# Mutating a helical minibinder against the TRM112-like protein

The binder covers a surface of the multifunctional methyltransferase subunit TRM112-like protein where short helices and neighboring loops expose hydrophobic side chains among charged ones. Every structure and outcome here comes from a predictive model, and none from a binding experiment.

Target sequence: MKLLTHNMLTSHVKGVTKGYPLLIKATEVKVNQLDFNPQFVSRMIPKLEWGALVQAAEDLGYRQDLPGELIADYEQNEEFLKKVHRVLLEVEVMEGCLKCPESGREFPITKGIPNMLLNEDDA

Starting binder sequence: GKSAEEYKKELERLINELESGEESEEEIKEKLREIVREMDYEDIIDMMIVFAELVRKYEYYDLEKLLAIRTIHDWYKEIKKELEEEKKNQ

The predicted pose of the binder on its target:
Amino acid sequence: MKLLTHNMLTSHVKGVTKGYPLLIKATEVKVNQLDFNPQFVSRMIPKLEWGALVQAAEDLGYRQDLPGELIADYEQNEEFLKKVHRVLLEVEVMEGCLKCPESGREFPITKGIPNMLLNEDDA
Amino acid sequence: GKSAEEYKKELERLINELESGEESEEEIKEKLREIVREMDYEDIIDMMIVFAELVRKYEYYDLEKLLAIRTIHDWYKEIKKELEEEKKNQ
């Protein structure tokens, strides 16, 4: 699971209204080298929930790579865009789980794929 | 509701229409609104999974499609909020 994907995932456990962001409990993480595209990263940033990305970075030990709030004029800050690129796209959770912050419901991550399916008891 | 496979096909059509420019943004948003209006709770879970699958499909190969997917996801969130507000006022 890349953090670009994590940013889009919410807990829909029955009765949950504050199921975002999901807490990450990783047991295996890999970092993949990917070509840096500054235009893509700068265009993607305004579409992200920044607070959720910072929380995910903290869960994975990358908190120091991101400011708590989005910086001004980031489009021209290549050093910042490279840090976002690394955290957003290069960090991949291979094994672990996602945890609903309200209900505590866990969703397994296996081979980089989160299983967000609920059984009938959870729906 | 529709199956996850059916929702995936519908979203892929909207993503392609957004990229091609053949349909206006307002026409695409209206099509998306009709899809969301008919969704139940289980469909919301399926839709989230479909968006995650679409991002994973293109995350190495088509950055413009990733931006289009994220744009449609932003509209999806907005439309869900609008329709929830409408139900409260009825």

The binder's third helix lies across the target's M8, L9, T10 and H12 and reaches M116 to L118. Its fourth helix meets the target's F40, R43, M44 and K47. Each mutant is made from, and compared with, the best design so far.

## L to I at position 66

Changing L to I at position 66, in the binder's fourth helix, raises computed binding. Both side chains rest against the target's F40. Isoleucine branches closer to the backbone and may fit the ring better, although the contacts alone do not explain the gain. I66 is kept.

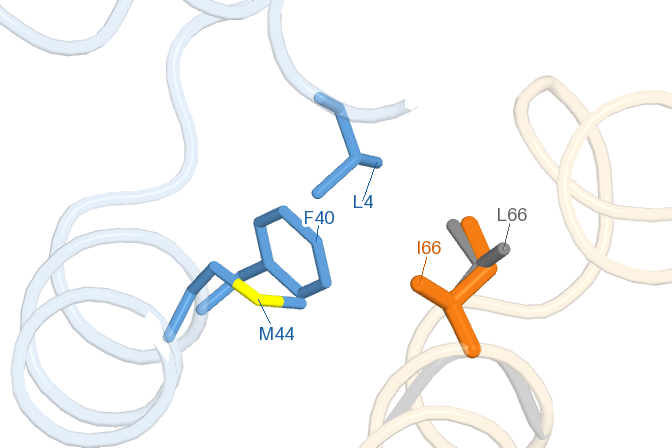
L to I at position 66 near the target's L4, F40 and M44, with the old side chain gray, the new one orange and target residues blue. Only one of the repeated predictions is pictured each time, with dashes for its possible hydrogen bonds; the text counts only contacts that most of the models share.

## Y to Q at position 41

Replacing Y with Q at position 41, in the third helix, leaves computed binding about level. Tyrosine lies against the target's H12 and hydrogen bonds to the backbone of H12, V13 and K14, whereas glutamine only grazes H12. Those bonds apparently add little, perhaps because water can replace them. Y41 stays.

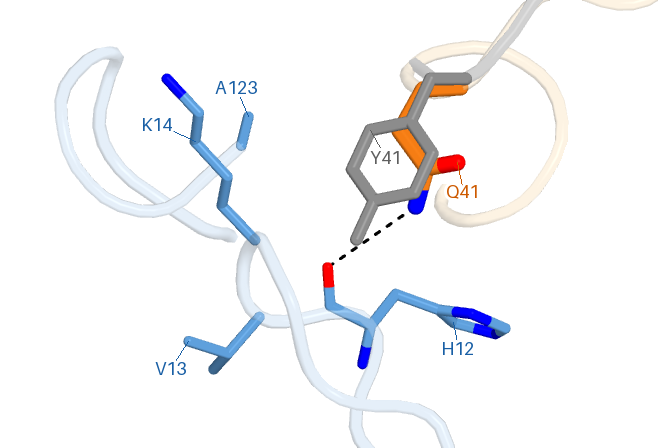
Y to Q at position 41, with the target's H12, V13, K14 and A123.

## L to N at position 63

The mutation of L to N at position 63 is favored by the calculation. In the fourth helix, leucine touches the target's N37 and F40, while asparagine touches only F40. Elsewhere, the binder's Y60 gains a hydrogen bond to the target's E92, although binder E59 also nears that like charge and binder F51 leaves the target's M8. A small polar residue may let this end of the interface settle differently. N63 is carried forward.

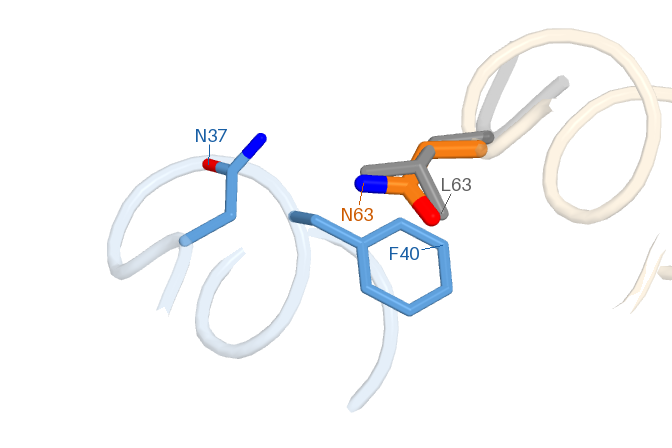
L to N at position 63, with the target's N37 and F40.

## R to M at position 70 and D to M at position 74

With R to M at position 70 and D to M at position 74, both in the fourth helix, the predicted effect is positive. M70 keeps arginine's packing against the target's L4, M8, M44 and K47, but gives up hydrogen bonds to N7 and the backbone of L4 and K47. M74 brushes the target's P46 and K47, where aspartate brushed K47.

Methionine plausibly suits the largely hydrophobic site around position 70 better than a positive charge beside a lysine. Binder E59 also moves away from the target's E92, and binder I45 loses the target's L118. Neither mutation can be credited separately, and both are kept.

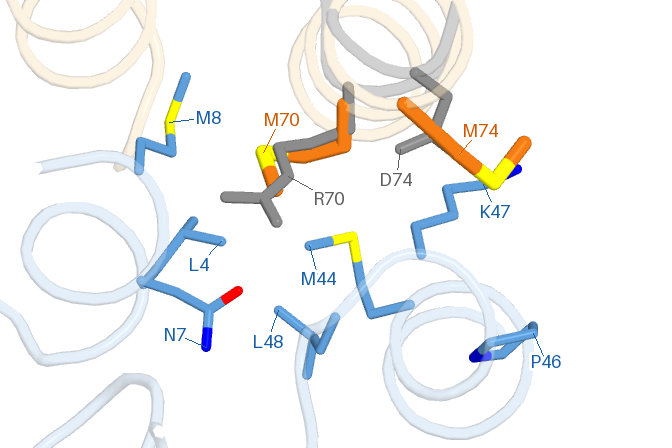
R to M at position 70 and D to M at position 74, with the target's L4, N7, M8, M44, P46, K47 and L48.

## A to I at position 52

A change from A to I at position 52 has no clear predicted effect. This third-helix residue now packs against the target's T5 and L9, which alanine hardly reaches, and binder E59 gains a salt bridge to the target's K2. However, binder I49 and V55 lose the target's M116 and L4, respectively. The extra bulk seems to trade one contact for another, and A52 remains.

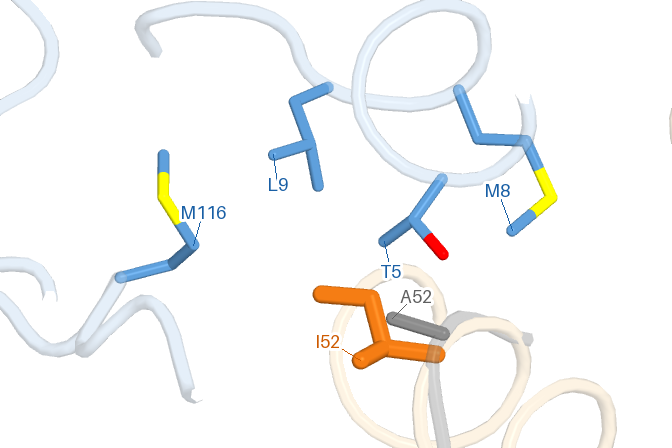
A to I at position 52, with the target's T5, M8, L9 and M116.

## N to L at position 63

The mutant with N to L at position 63 is far less likely to bind, by the model. Asparagine rests on the target's F40, but with leucine no reliable binding arrangement emerges, so there are no new contacts to interpret. Earlier designs accommodate leucine here, which suggests that its cost depends on the methionines since introduced at positions 70 and 74. N63 stays.

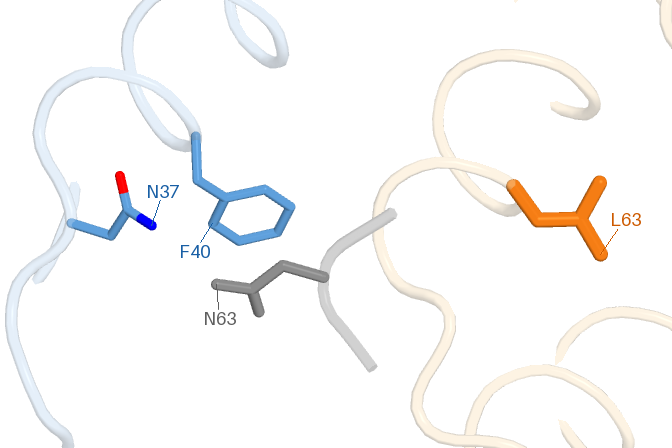
N to L at position 63, with the mutant laid onto the earlier design's pose beside the target's N37 and F40.

## M to H at position 48

Computed binding falls sharply with M to H at position 48. From the third helix, methionine reaches the target's L9, T10, H12 and M116, while histidine retains only T10. The binder's Y41 and I44 also lose the target's H12. A rigid, polar ring probably cannot follow this surface as a flexible chain does. The mutant is dropped.

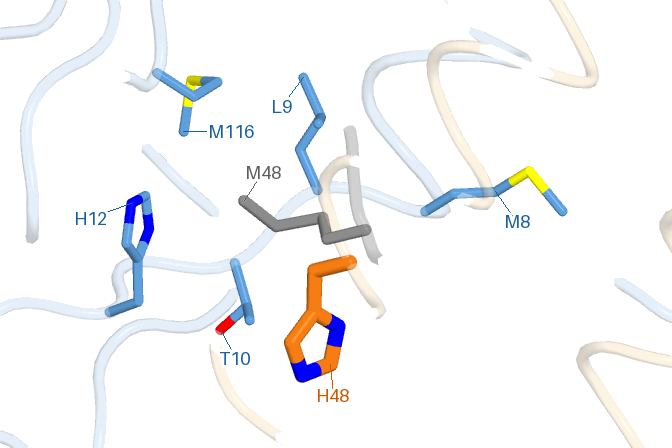
M to H at position 48, with the target's M8, L9, T10, H12 and M116.

## M to W at position 48 and M to D at position 70

Combining M to W at position 48 with M to D at position 70 is strongly disfavored by the calculation. The methionines fill separate sites, around the target's L9 and M116 and around its L4 and M44, and the mutant has no dependable predicted placement. Tryptophan may be too bulky, and aspartate may bury a charge, but their effects cannot be separated. Both methionines remain.

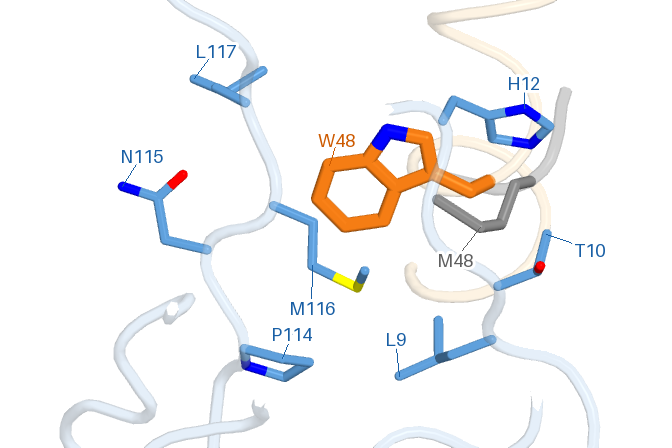
M to W at position 48, with the target's L9, T10, H12, P114, N115, M116 and L117.

## T to Q at position 71

With T to Q at position 71, computed binding is essentially unchanged. Either residue hydrogen bonds from the fourth helix to the target's K47, whose flexible side chain can presumably meet partners of different lengths. Binder I45 regains the target's L118 without evident benefit. T71 is retained.

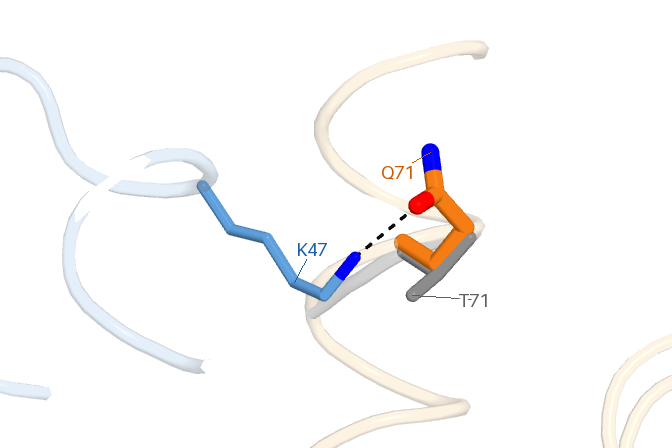
T to Q at position 71, with the target's K47.

## L to F at position 67

The calculation is indifferent to L to F at position 67, in the fourth helix. Phenylalanine keeps leucine's contacts with the target's R43, M44 and K47 but loses F40. Binder R56 gains a salt bridge to the target's E92 and a hydrogen bond to its G112 backbone, while binder E59 approaches the like charge of E92. These changes may cancel, and L67 stays.

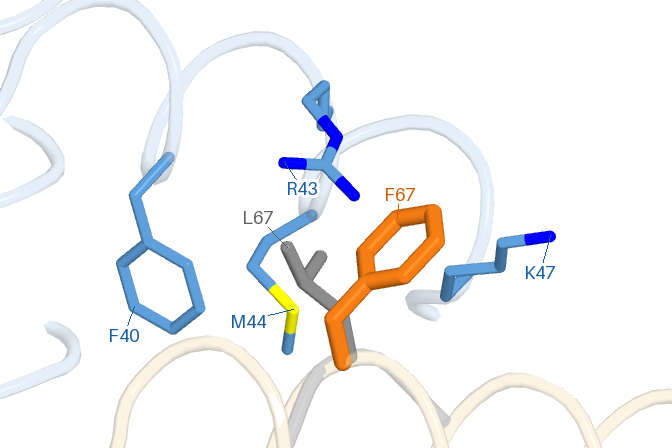
L to F at position 67, with the target's F40, R43, M44 and K47.

## L to F at position 67 and K to D at position 77

Pairing L to F at position 67 with K to D at position 77 makes computed binding go down. F67 again loses the target's F40. Farther along the fourth helix, K77 forms a salt bridge with the target's E49, whereas aspartate finds no stable partner. Because F67 alone is neutral, the loss points to position 77, where a negative charge replaces a positive one near a glutamate. Neither mutation is kept.

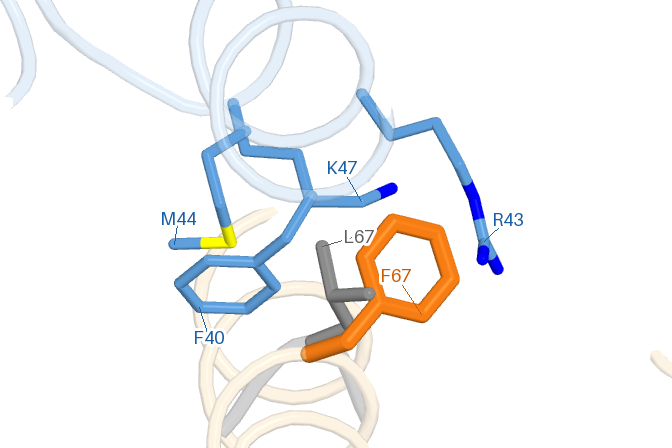
L to F at position 67 in the double mutant, with the target's F40, R43, M44 and K47.

## E to Q at position 64

The predicted effect of E to Q at position 64 is negligible. Removing this fourth-helix charge reduces a salt bridge with the target's R43 to a glancing contact, and binder L67 loses the target's K47. This charge pair appears dispensable, though E64 remains in place.

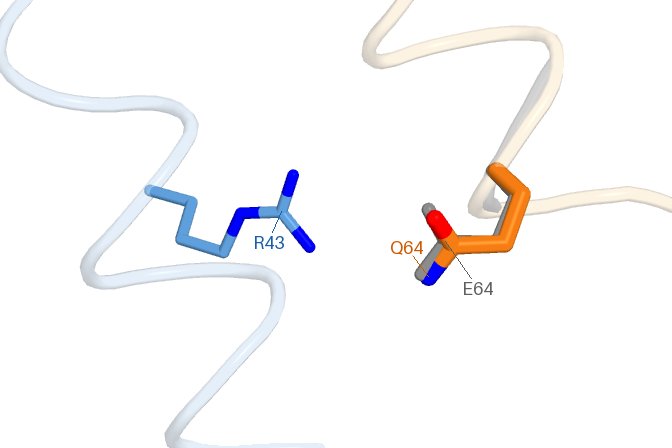
E to Q at position 64, with the target's R43.

## I to Q at position 44

After I to Q at position 44, the binder is about as likely to bind, by the model. Both residues lean from the third helix onto the target's H12, so this contact seems not to require a hydrophobic side chain. I44 stays.

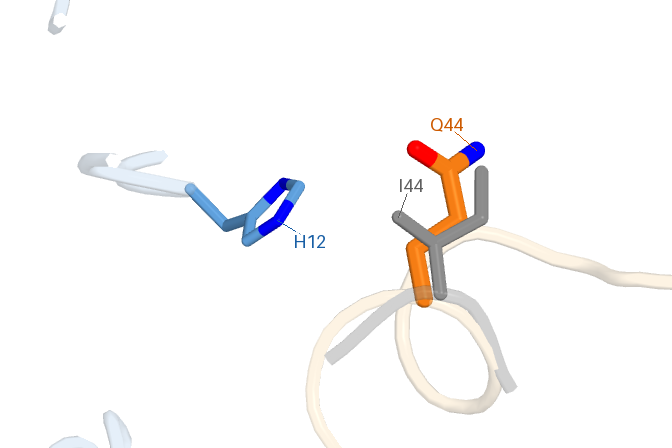
I to Q at position 44, with the target's H12.

## V to L at position 55

Computed binding holds steady with V to L at position 55, in the third helix. Leucine meets the target's L4 and M8 just as valine does, and binder I45 regains the target's L118. The site apparently accepts a larger hydrophobic residue without rewarding it. V55 is retained.

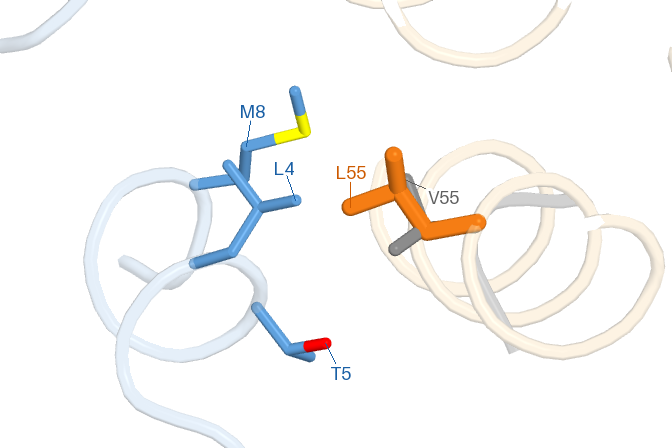
V to L at position 55, with the target's L4, T5 and M8.

## Y to I at position 41 and E to M at position 42

Together, Y to I at position 41 and E to M at position 42 make the binder more likely to bind, by the model. I41 gives up a hydrogen bond to the target's H12 backbone but packs against H12 and A123. M42 rests on the target's N119 and E120, where glutamate had no lasting contact, and binder I45 recovers the target's L118.

The third helix thus grips more of the target's acidic C-terminal tail, and removing a negative charge nearby may also help. The individual contributions are unknown, and both mutations are carried forward.

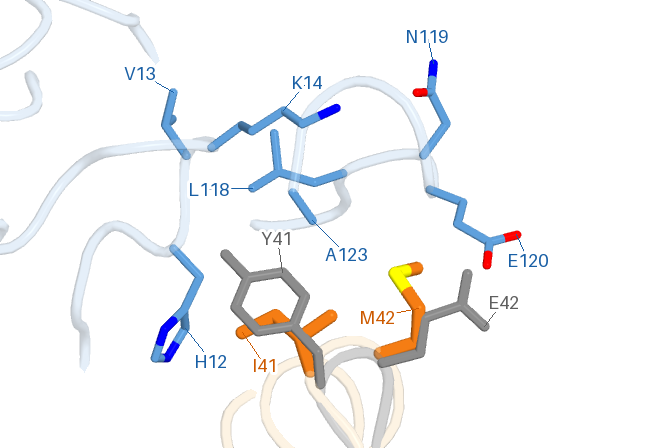
Y to I at position 41 and E to M at position 42, with the target's H12, V13, K14, L118, N119, E120 and A123.

## M to Q at position 48 and R to K at position 56

The mutant with M to Q at position 48 and R to K at position 56 is neither favored nor disfavored. Q48 keeps the target's L9 and hydrogen bonds to the T10 backbone, but loses H12 and M116. K56, also in the third helix, exchanges packing on the target's I113 for a salt bridge with E92. Binder F51 and M70 leave the target's M8, binder I66 leaves its M44, and M70 gains its L48.

Glutamine is unbranched and flexible like methionine, which may explain its tolerance, although K56 could be masking a loss. Neither mutation is adopted.

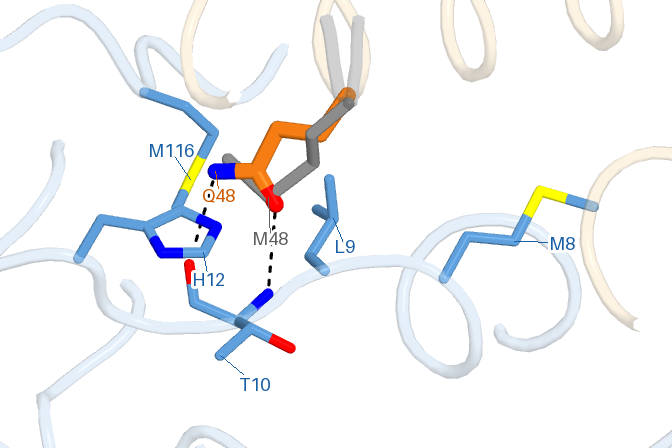
M to Q at position 48, with the target's M8, L9, T10, H12 and M116.

## L to W at position 67

Exchanging L for W at position 67 scarcely moves computed binding. Like phenylalanine, tryptophan touches the target's R43, M44 and K47 but not F40. Binder R56 again bonds to the target's E92 and G112 backbone, and binder M74 settles against its K47. There seems to be room for a ring here but no advantage, so L67 stays.

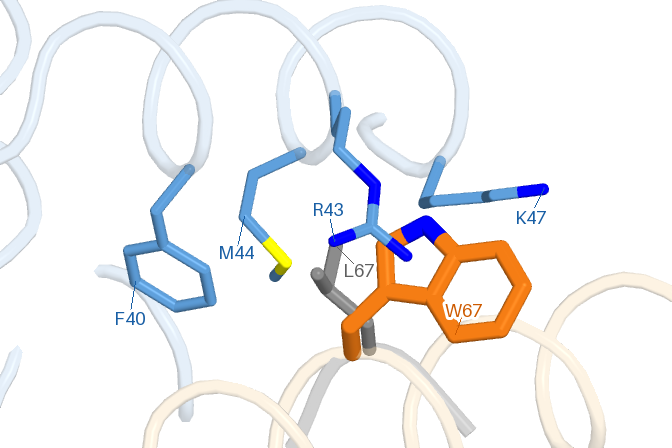
L to W at position 67, with the target's F40, R43, M44 and K47.

## What the target wants from a binder

The best design overall carries I41, M42, N63, I66, M70 and M74. Its interface is confidently predicted, and it is far more likely to bind than the starting design, by the model.

Final binder sequence: GKSAEEYKKELERLINELESGEESEEEIKEKLREIVREMDIMDIIDMMIVFAELVRKYEYYDNEKILAIMTIHMWYKEIKKELEEEKKNQ

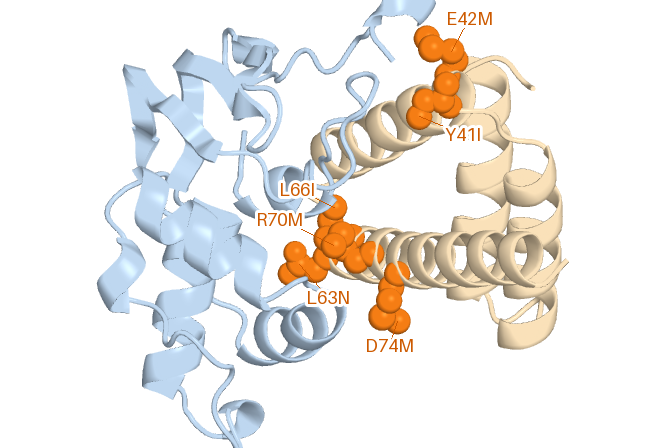
The final complex, with the target pale blue, the binder pale orange and side chains that differ from the start as orange spheres.

The predictions favor flexible, nonpolar side chains at the heart of the interface: binder M48 against the target's L9, T10, H12 and M116, and binder M70, introduced with M74, against its L4, M8, M44 and K47. Beside the target's F40, they prefer isoleucine at position 66 and the small, polar asparagine at 63. The hydrophobic pair I41 and M42 suits the target's H12 and tail, and a positive charge at position 77 suits its E49.

Positions 44, 52, 55, 64, 67 and 71 tolerate the alternatives tried, with no predicted gain. The calculations argue against histidine at 48, tryptophan at 48 combined with aspartate at 70, aspartate at 77, and a return to leucine at 63.